# Reading the interface between a minibinder and a GRAM domain protein

The target is a bacterial GRAM domain-containing protein, possibly just one domain of it, and the binder is an 87-residue helical minibinder.

Target sequence: MLGAIDVYSFLLTDDEQILKKDLANLYCDGEAFNGALYLTNDRIVFVGYILDINNKYLEEIPLTHVQELKQEKTFFFIPNVLVITTIKERILKFVVNRRSEWYSNILEQINK

Starting binder: NNRRLTRKDYPAYRYVREQLRELRRGVREIREARRREGRVNEEYRAYLDWNLYFILVVIEEMFKSGAMGDEEVERKAKETFRNIEQL

Here is the predicted structure of the unmutated complex.
Amino acid sequence: MLGAIDVYSFLLTDDEQILKKDLANLYCDGEAFNGALYLTNDRIVFVGYILDINNKYLEEIPLTHVQELKQEKTFFFIPNVLVITTIKERILKFVVNRRSEWYSNILEQINK
Amino acid sequence: NNRRLTRKDYPAYRYVREQLRELRRGVREIREARRREGRVNEEYRAYLDWNLYFILVVIEEMFKSGAMGDEEVERKAKETFRNIEQL
Repeated sequence: MLGAIDVYSFLLTDDEQILKKDLANLYCDGEAFNGALYLTNDRIVFVGYILDINNKYLEEIPLTHVQELKQEKTFFFIPNVLVITTIKERILKFVVNRRSEWYSNILEQINK
Repeated sequence: NNRRLTRKDYPAYRYVREQLRELRRGVREIREARRREGRVNEEYRAYLDWNLYFILVVIEEMFKSGAMGDEEVERKAKETFRNIEQL
């Protein structure tokens, strides 16, 4: 219980609001993480599960850095992968429930 | 007779192995609790399903990148998936 309390948190900036959050997993750069995904009015944030109590994994993607957003199928039965390509050409693959809601909400924030 | 590539050298390989060990332990715990108490903790079962689905994604990505050719890891993932479905 103690280790789970703060694993999935991060600090908001002034006037920043969390618009959507859920458990999520990330595959990026040959590494895999369990965690939570957040959409705010300014950025997409992933906070990862820590194998070492002194280490947090934090991935932040300002909305202006999203170069490509797309949906992928994985094995036959689980179309839960949301793919974000950043302007630095990093590819982040998120597994989330209700992927289409994430896709639409992120596009809405990017296009506002 | 090939020189065995050490699968431990691939970043996500260790993650998959550790998570599969955890999933197999979780399946055993659910089976024992069902035998003992006649019921299944559905929240814990859903947690195992969620983790399994991601492990399958990671295995697929490693396979596509050429970083994985370990049939044993893939077989164990599929076996664990079937065991969870049968709970």

The site spans target strands carrying L23 to Y27, E31 to N34, V81, K93 and V95, along with loops that include D29, G30 and the stretch from T74 to N80. All structures and binding effects here are computed, and none is an experimental result.

## Helix 1 and the central helix

Step 1 combines P11→S in binder helix 1 with V57→D in helix 2. P11 rests against target E31, and V57 against target T74, V81 and V95. The calculation strongly disfavors the pair and yields no reliable bound arrangement. Burying a carboxylate among valines is a likely cost, though neither mutation is tested alone.

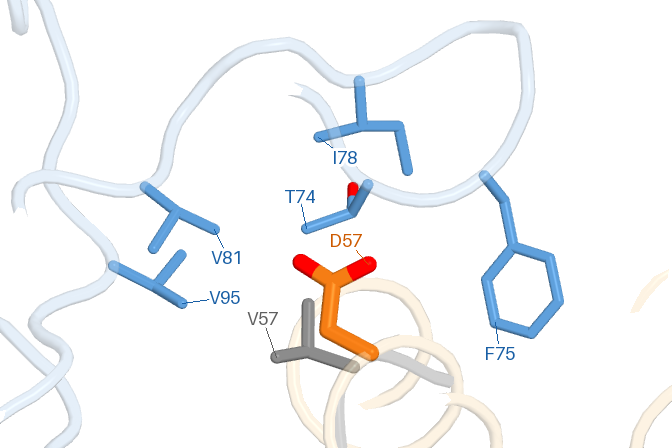
V57→D overlaid on the earlier pose near target T74, V81 and V95, with the old side chain gray, the new one orange and target residues blue. Each close-up shows one of several predicted models, with close polar atoms joined by dashes; the discussion ignores those that don't recur across predictions.

Step 2 makes P11→R alone, replacing the proline beside target E31. It comes out ahead in the prediction and is carried forward. R11 forms a salt bridge with E31, while binder K8 reaches target D29 and E31, and binder R14 pairs with target D52. Positive charge probably suits this acidic edge.

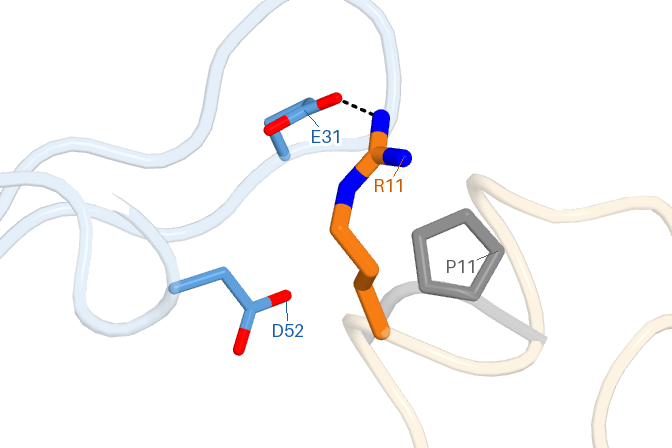
P11→R with target E31 and D52, the old binder overlaid on the new pose.

## Helix 2 across the strands

Step 3 tries M62→V, where the methionine only grazes target Y27. This is predicted to be highly deleterious, and no dependable complex emerges. So faint a contact does not explain the loss.

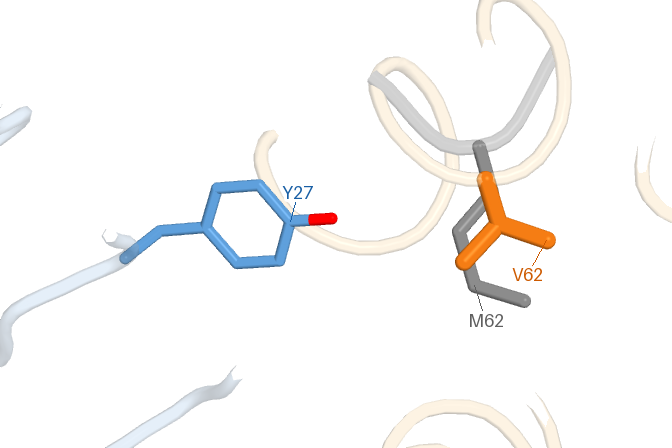
M62→V beside target Y27.

Step 4 pairs L56→I with M62→Y. L56 lies against target F76 and I78, and M62 skims target Y27. The variant comes out far behind in the prediction, with its placement uncertain. Both replacements of M62 accompany large losses, so methionine may matter there, but a β-branched isoleucine could also strain the helix.

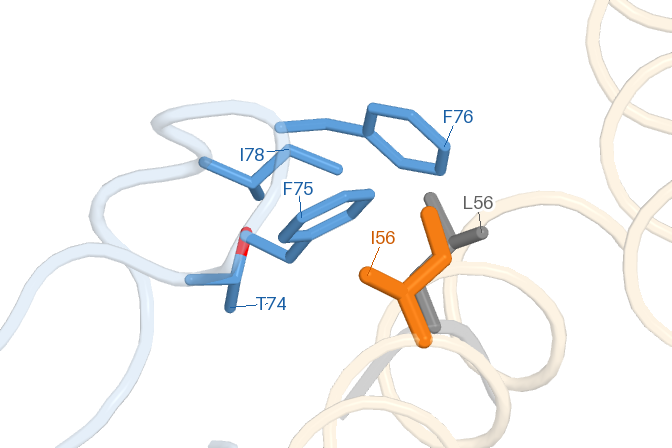
L56→I near target T74, F75, F76 and I78.

Step 5 makes F54→Y and E61→Q. F54 covers target N25, L26, Y27, A32 and V95, while E61 touches target Y27 and forms a salt bridge with target K93. The pair is computed to be very unfavorable, and its docking is unresolved. A buried hydroxyl, the missing charge or both could be responsible.

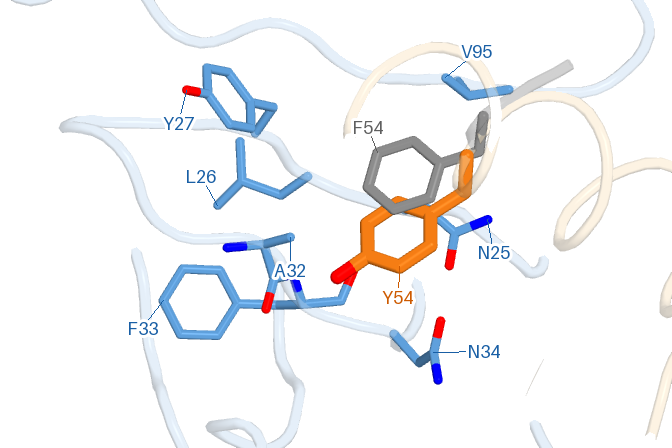
F54→Y among target N25, L26, Y27, A32 and V95.

Step 6 introduces A12→L and V57→F. In the best design so far, A12 brushes target G30 and V57 contacts only target T74. The combination is expected to enhance affinity greatly, and both mutations are kept. L12 now meets target Y27, G30 and E31, and F57 spreads across target Y27, T74, I78, V81, K93 and V95. Larger nonpolar side chains plausibly fill space that was empty, though the credit cannot be divided between them.

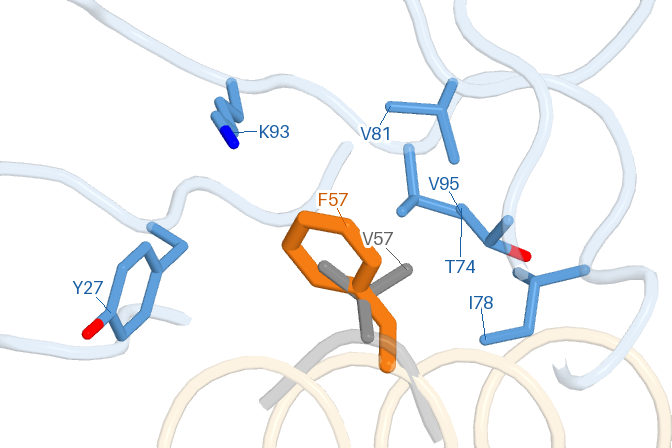
V57→F amid target Y27, T74, I78, V81, K93 and V95.

## Helix 2 from the strand edge to the aromatic loop

Step 7 tests Y47→K, replacing a ring that leans on target L23. The calculation disfavors it. Lysine finds no lasting partner, and binder E60 and F81 lose interactions with target F76. A flexible, charged side chain probably covers leucine less well.

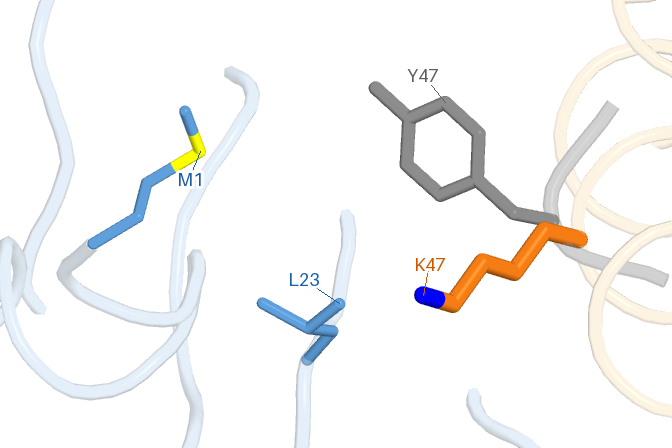
Y47→K near target M1 and L23.

Step 8 combines F57→R with E60→I. F57 occupies the patch around target V81 and V95, while E60 lies along target T74 to F76 and hydrogen-bonds to the backbone of F75 and F76. The prediction puts this variant far behind, without a trustworthy binding mode. Placing charge in a greasy patch and removing the loop's hydrogen-bond acceptor are both plausible causes.

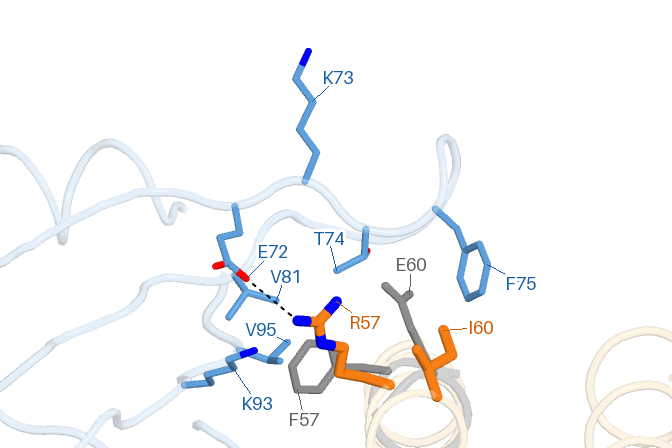
F57→R and E60→I near target T74, F75, V81, K93 and V95.

Step 9 makes L56→F, enlarging the residue against target F76 and I78. It is expected to reduce affinity. The ring keeps both partners, but target F76 loses its hydrogen bond from binder E60 and its contact with binder F81. The extra bulk may nudge the loop away from these neighbors.

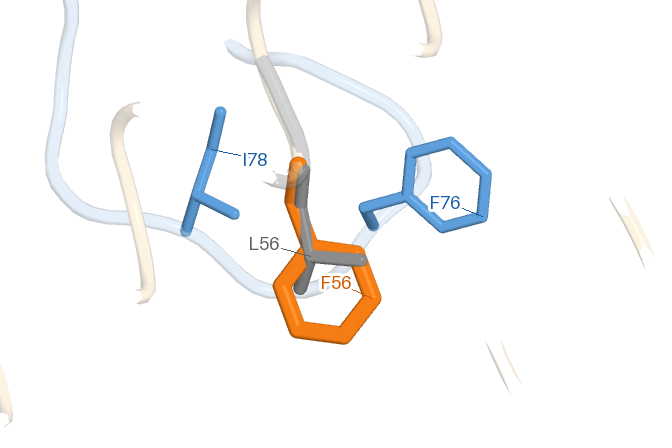
L56→F against target F76 and I78.

## Helix 1 along the acidic edge

Step 10 tries Y15→N. The tyrosine lies over target A32, N34 and L51 and hydrogen-bonds to N34. The mutation is predicted to be deleterious. N15 touches target L51 and D52 only, and binder L12 slips off target Y27 and G30, suggesting that the ring helps seat helix 1.

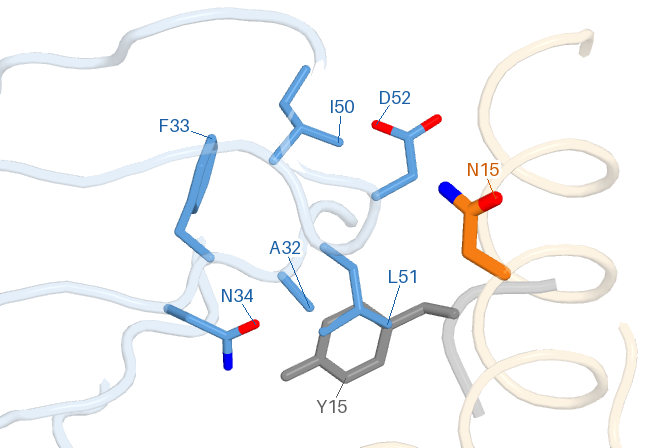
Y15→N near target A32, N34, L51 and D52.

In step 11, K8→I replaces a lysine that hydrogen-bonds to the backbone of target D29 and touches target E31. The result is computed to be unfavorable. I8 contacts target G30 instead, which probably cannot repay the loss of a hydrogen bond and of positive charge beside acidic residues.

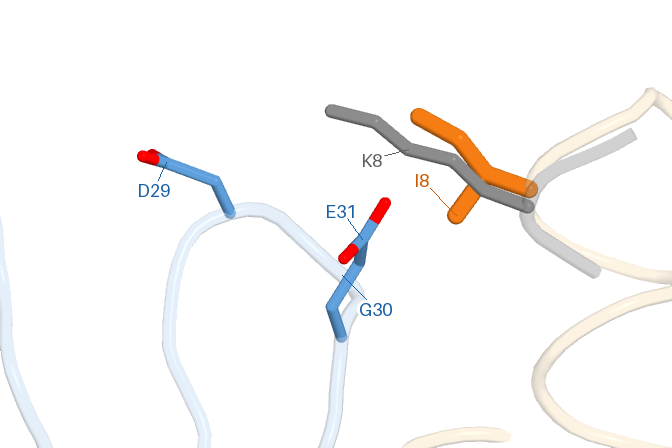
K8→I beside target D29, G30 and E31.

## The strand face and its rim

Step 12 makes F54→I, where the ring sits on target N25, L26, A32 and V95. It is predicted to be about neutral, and F54 stays. Isoleucine retains N25 and V95, while binder L12 picks up target A32 and binder Y15 hydrogen-bonds to target N25. Neighbors appear able to compensate for this smaller hydrophobic residue.

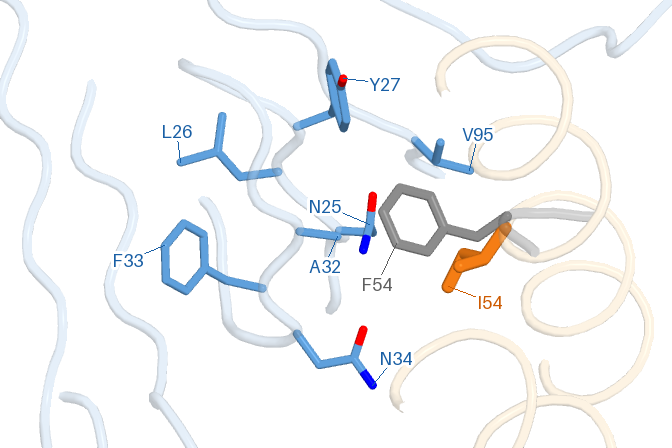
F54→I with target N25, L26, A32 and V95.

Step 13 tries F54→Q against those same target residues. The calculation strongly disfavors it. Glutamine hydrogen-bonds to target N25 and N34 but gives up L26, A32 and V95. Compared with isoleucine, this suggests that nonpolar cover here is worth more than added hydrogen bonds.

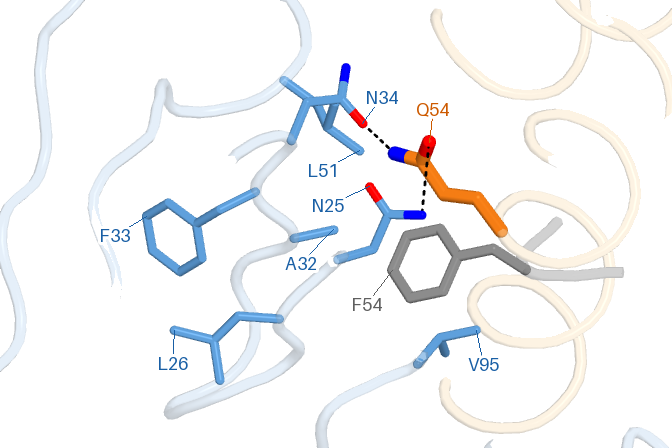
F54→Q with target N25, A32, N34 and V95.

Step 14 tests E61→S. The glutamate touches target Y27 and pairs with target K93, but also sits near target E72. The prediction is essentially unchanged, so E61 remains. Serine keeps the Y27 contact. Losing the salt bridge may be offset by relief of repulsion, both from E72 and between binder K64 and target K93.

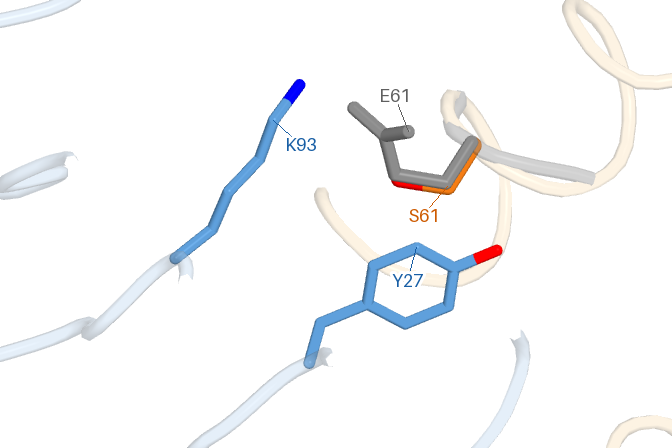
E61→S beside target Y27 and K93.

Step 15 joins F54→L, over target A32 and V95, with E60→F, at the residue bonded to the backbone of target F75 and F76. Together they are expected to reduce affinity sharply, and no convincing complex forms. Since position 54 tolerates isoleucine, suspicion falls more on losing E60, though leucine is not tested separately.

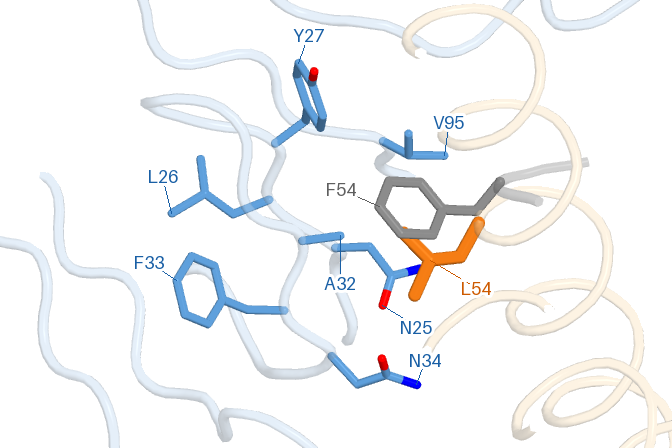
F54→L near target N25, L26, A32 and V95.

## Helix 3 and the length of helix 2

Step 16 makes A77→F in helix 3, where alanine touches target F76. It comes out behind in the prediction. The new ring has no stable target contact, and binder F81 also loses F76. There is probably too little room for a large side chain.

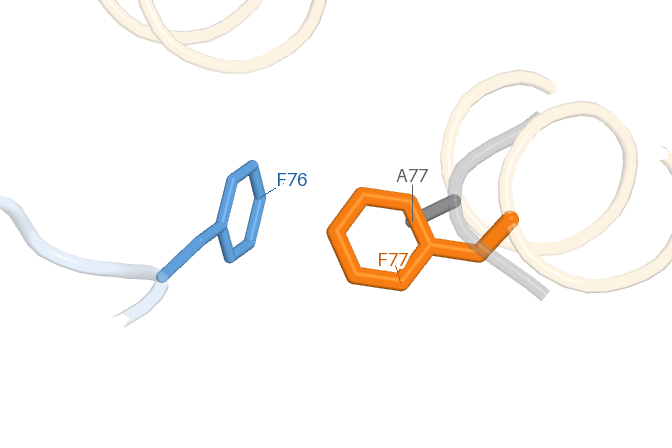
A77→F beside target F76.

Step 17 combines F57→W with V58→L. F57 fills the patch between target Y27, I78 and V95, and V58 lightly touches target A32. The pair is computed to be highly unfavorable, leaving the bound geometry undetermined. Overcrowding is a reasonable guess, from either mutation or both.

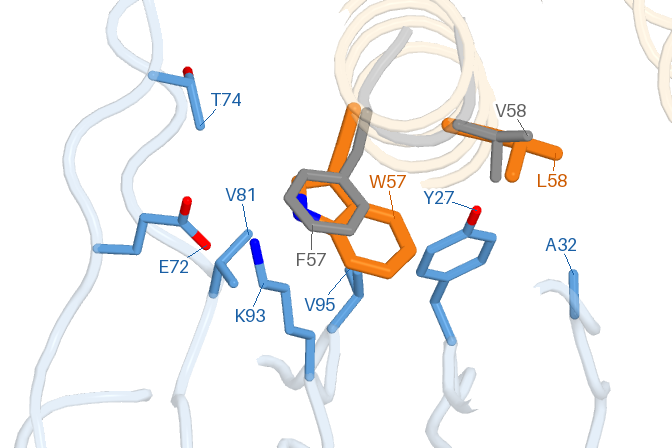
F57→W and V58→L near target Y27, A32, T74, V81 and V95.

Step 18 tries W50→L. The tryptophan contacts target L23, A24, N25 and V95 and hydrogen-bonds to the V95 backbone. The mutation is strongly favored by the calculation and joins the best design so far. L50 nestles against target L23, V95 and V96, while binder Y47 leaves L23. Leucine may fit this aliphatic patch more comfortably, although the contacts alone do not explain so large a gain.

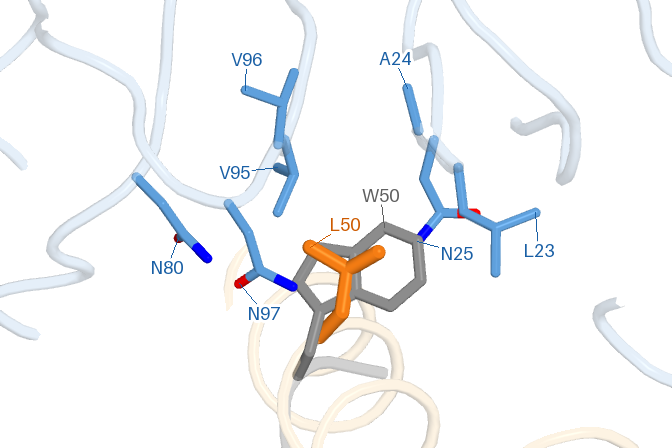
W50→L among target L23, A24, N25, V95 and V96.

Step 19 pairs Y15→F with L50→N. Y15 rests on target A32 and N34, hydrogen-bonding to the latter, and L50 lies on target L23, V95 and V96. This is predicted to be deleterious. F15 keeps its packing without the hydrogen bond, N50 trades its nonpolar contacts for a hydrogen bond to target N80, and binder N51 loses its bond to target N25. Either mutation could account for the decline.

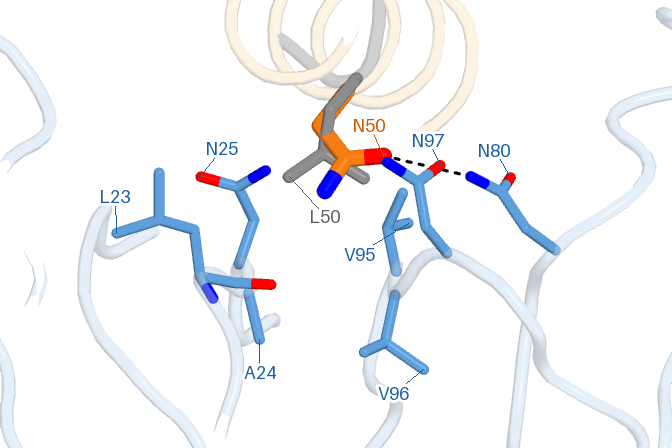
L50→N near target L23, N80, V95 and V96.

## The whole interface

The best design overall comes from step 18. It carries P11→R, A12→L, W50→L and V57→F, and is predicted to bind far better than the start.

Final binder: NNRRLTRKDYRLYRYVREQLRELRRGVREIREARRREGRVNEEYRAYLDLNLYFILFVIEEMFKSGAMGDEEVERKAKETFRNIEQL

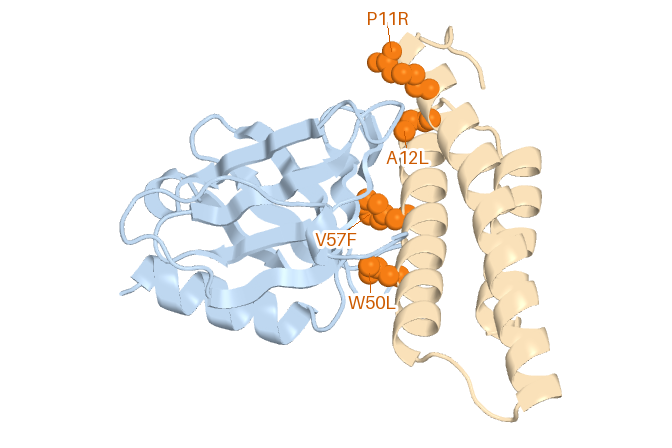
The final complex, with the target pale blue, the binder pale orange and side chains that differ from the start as orange spheres.

The predictions favor a nonpolar stripe on binder helix 2, sized to the surface around target V95: leucine at 50, phenylalanine or isoleucine at 54, and phenylalanine at 57, whose gain is seen only together with leucine at 12. On helix 1, they favor K8 and R11 facing the acidic edge and Y15 over target A32 and N34. Around target F76, they favor keeping binder L56, a small residue at 77 and probably E60 for its hydrogen bonds to the loop backbone. Binder Y47 and M62 are also best retained, while the salt bridge from E61 appears dispensable.

The calculations argue against polar or charged side chains in the nonpolar stripe, even ones that gain hydrogen bonds, and against added bulk beside the target's aromatic loop.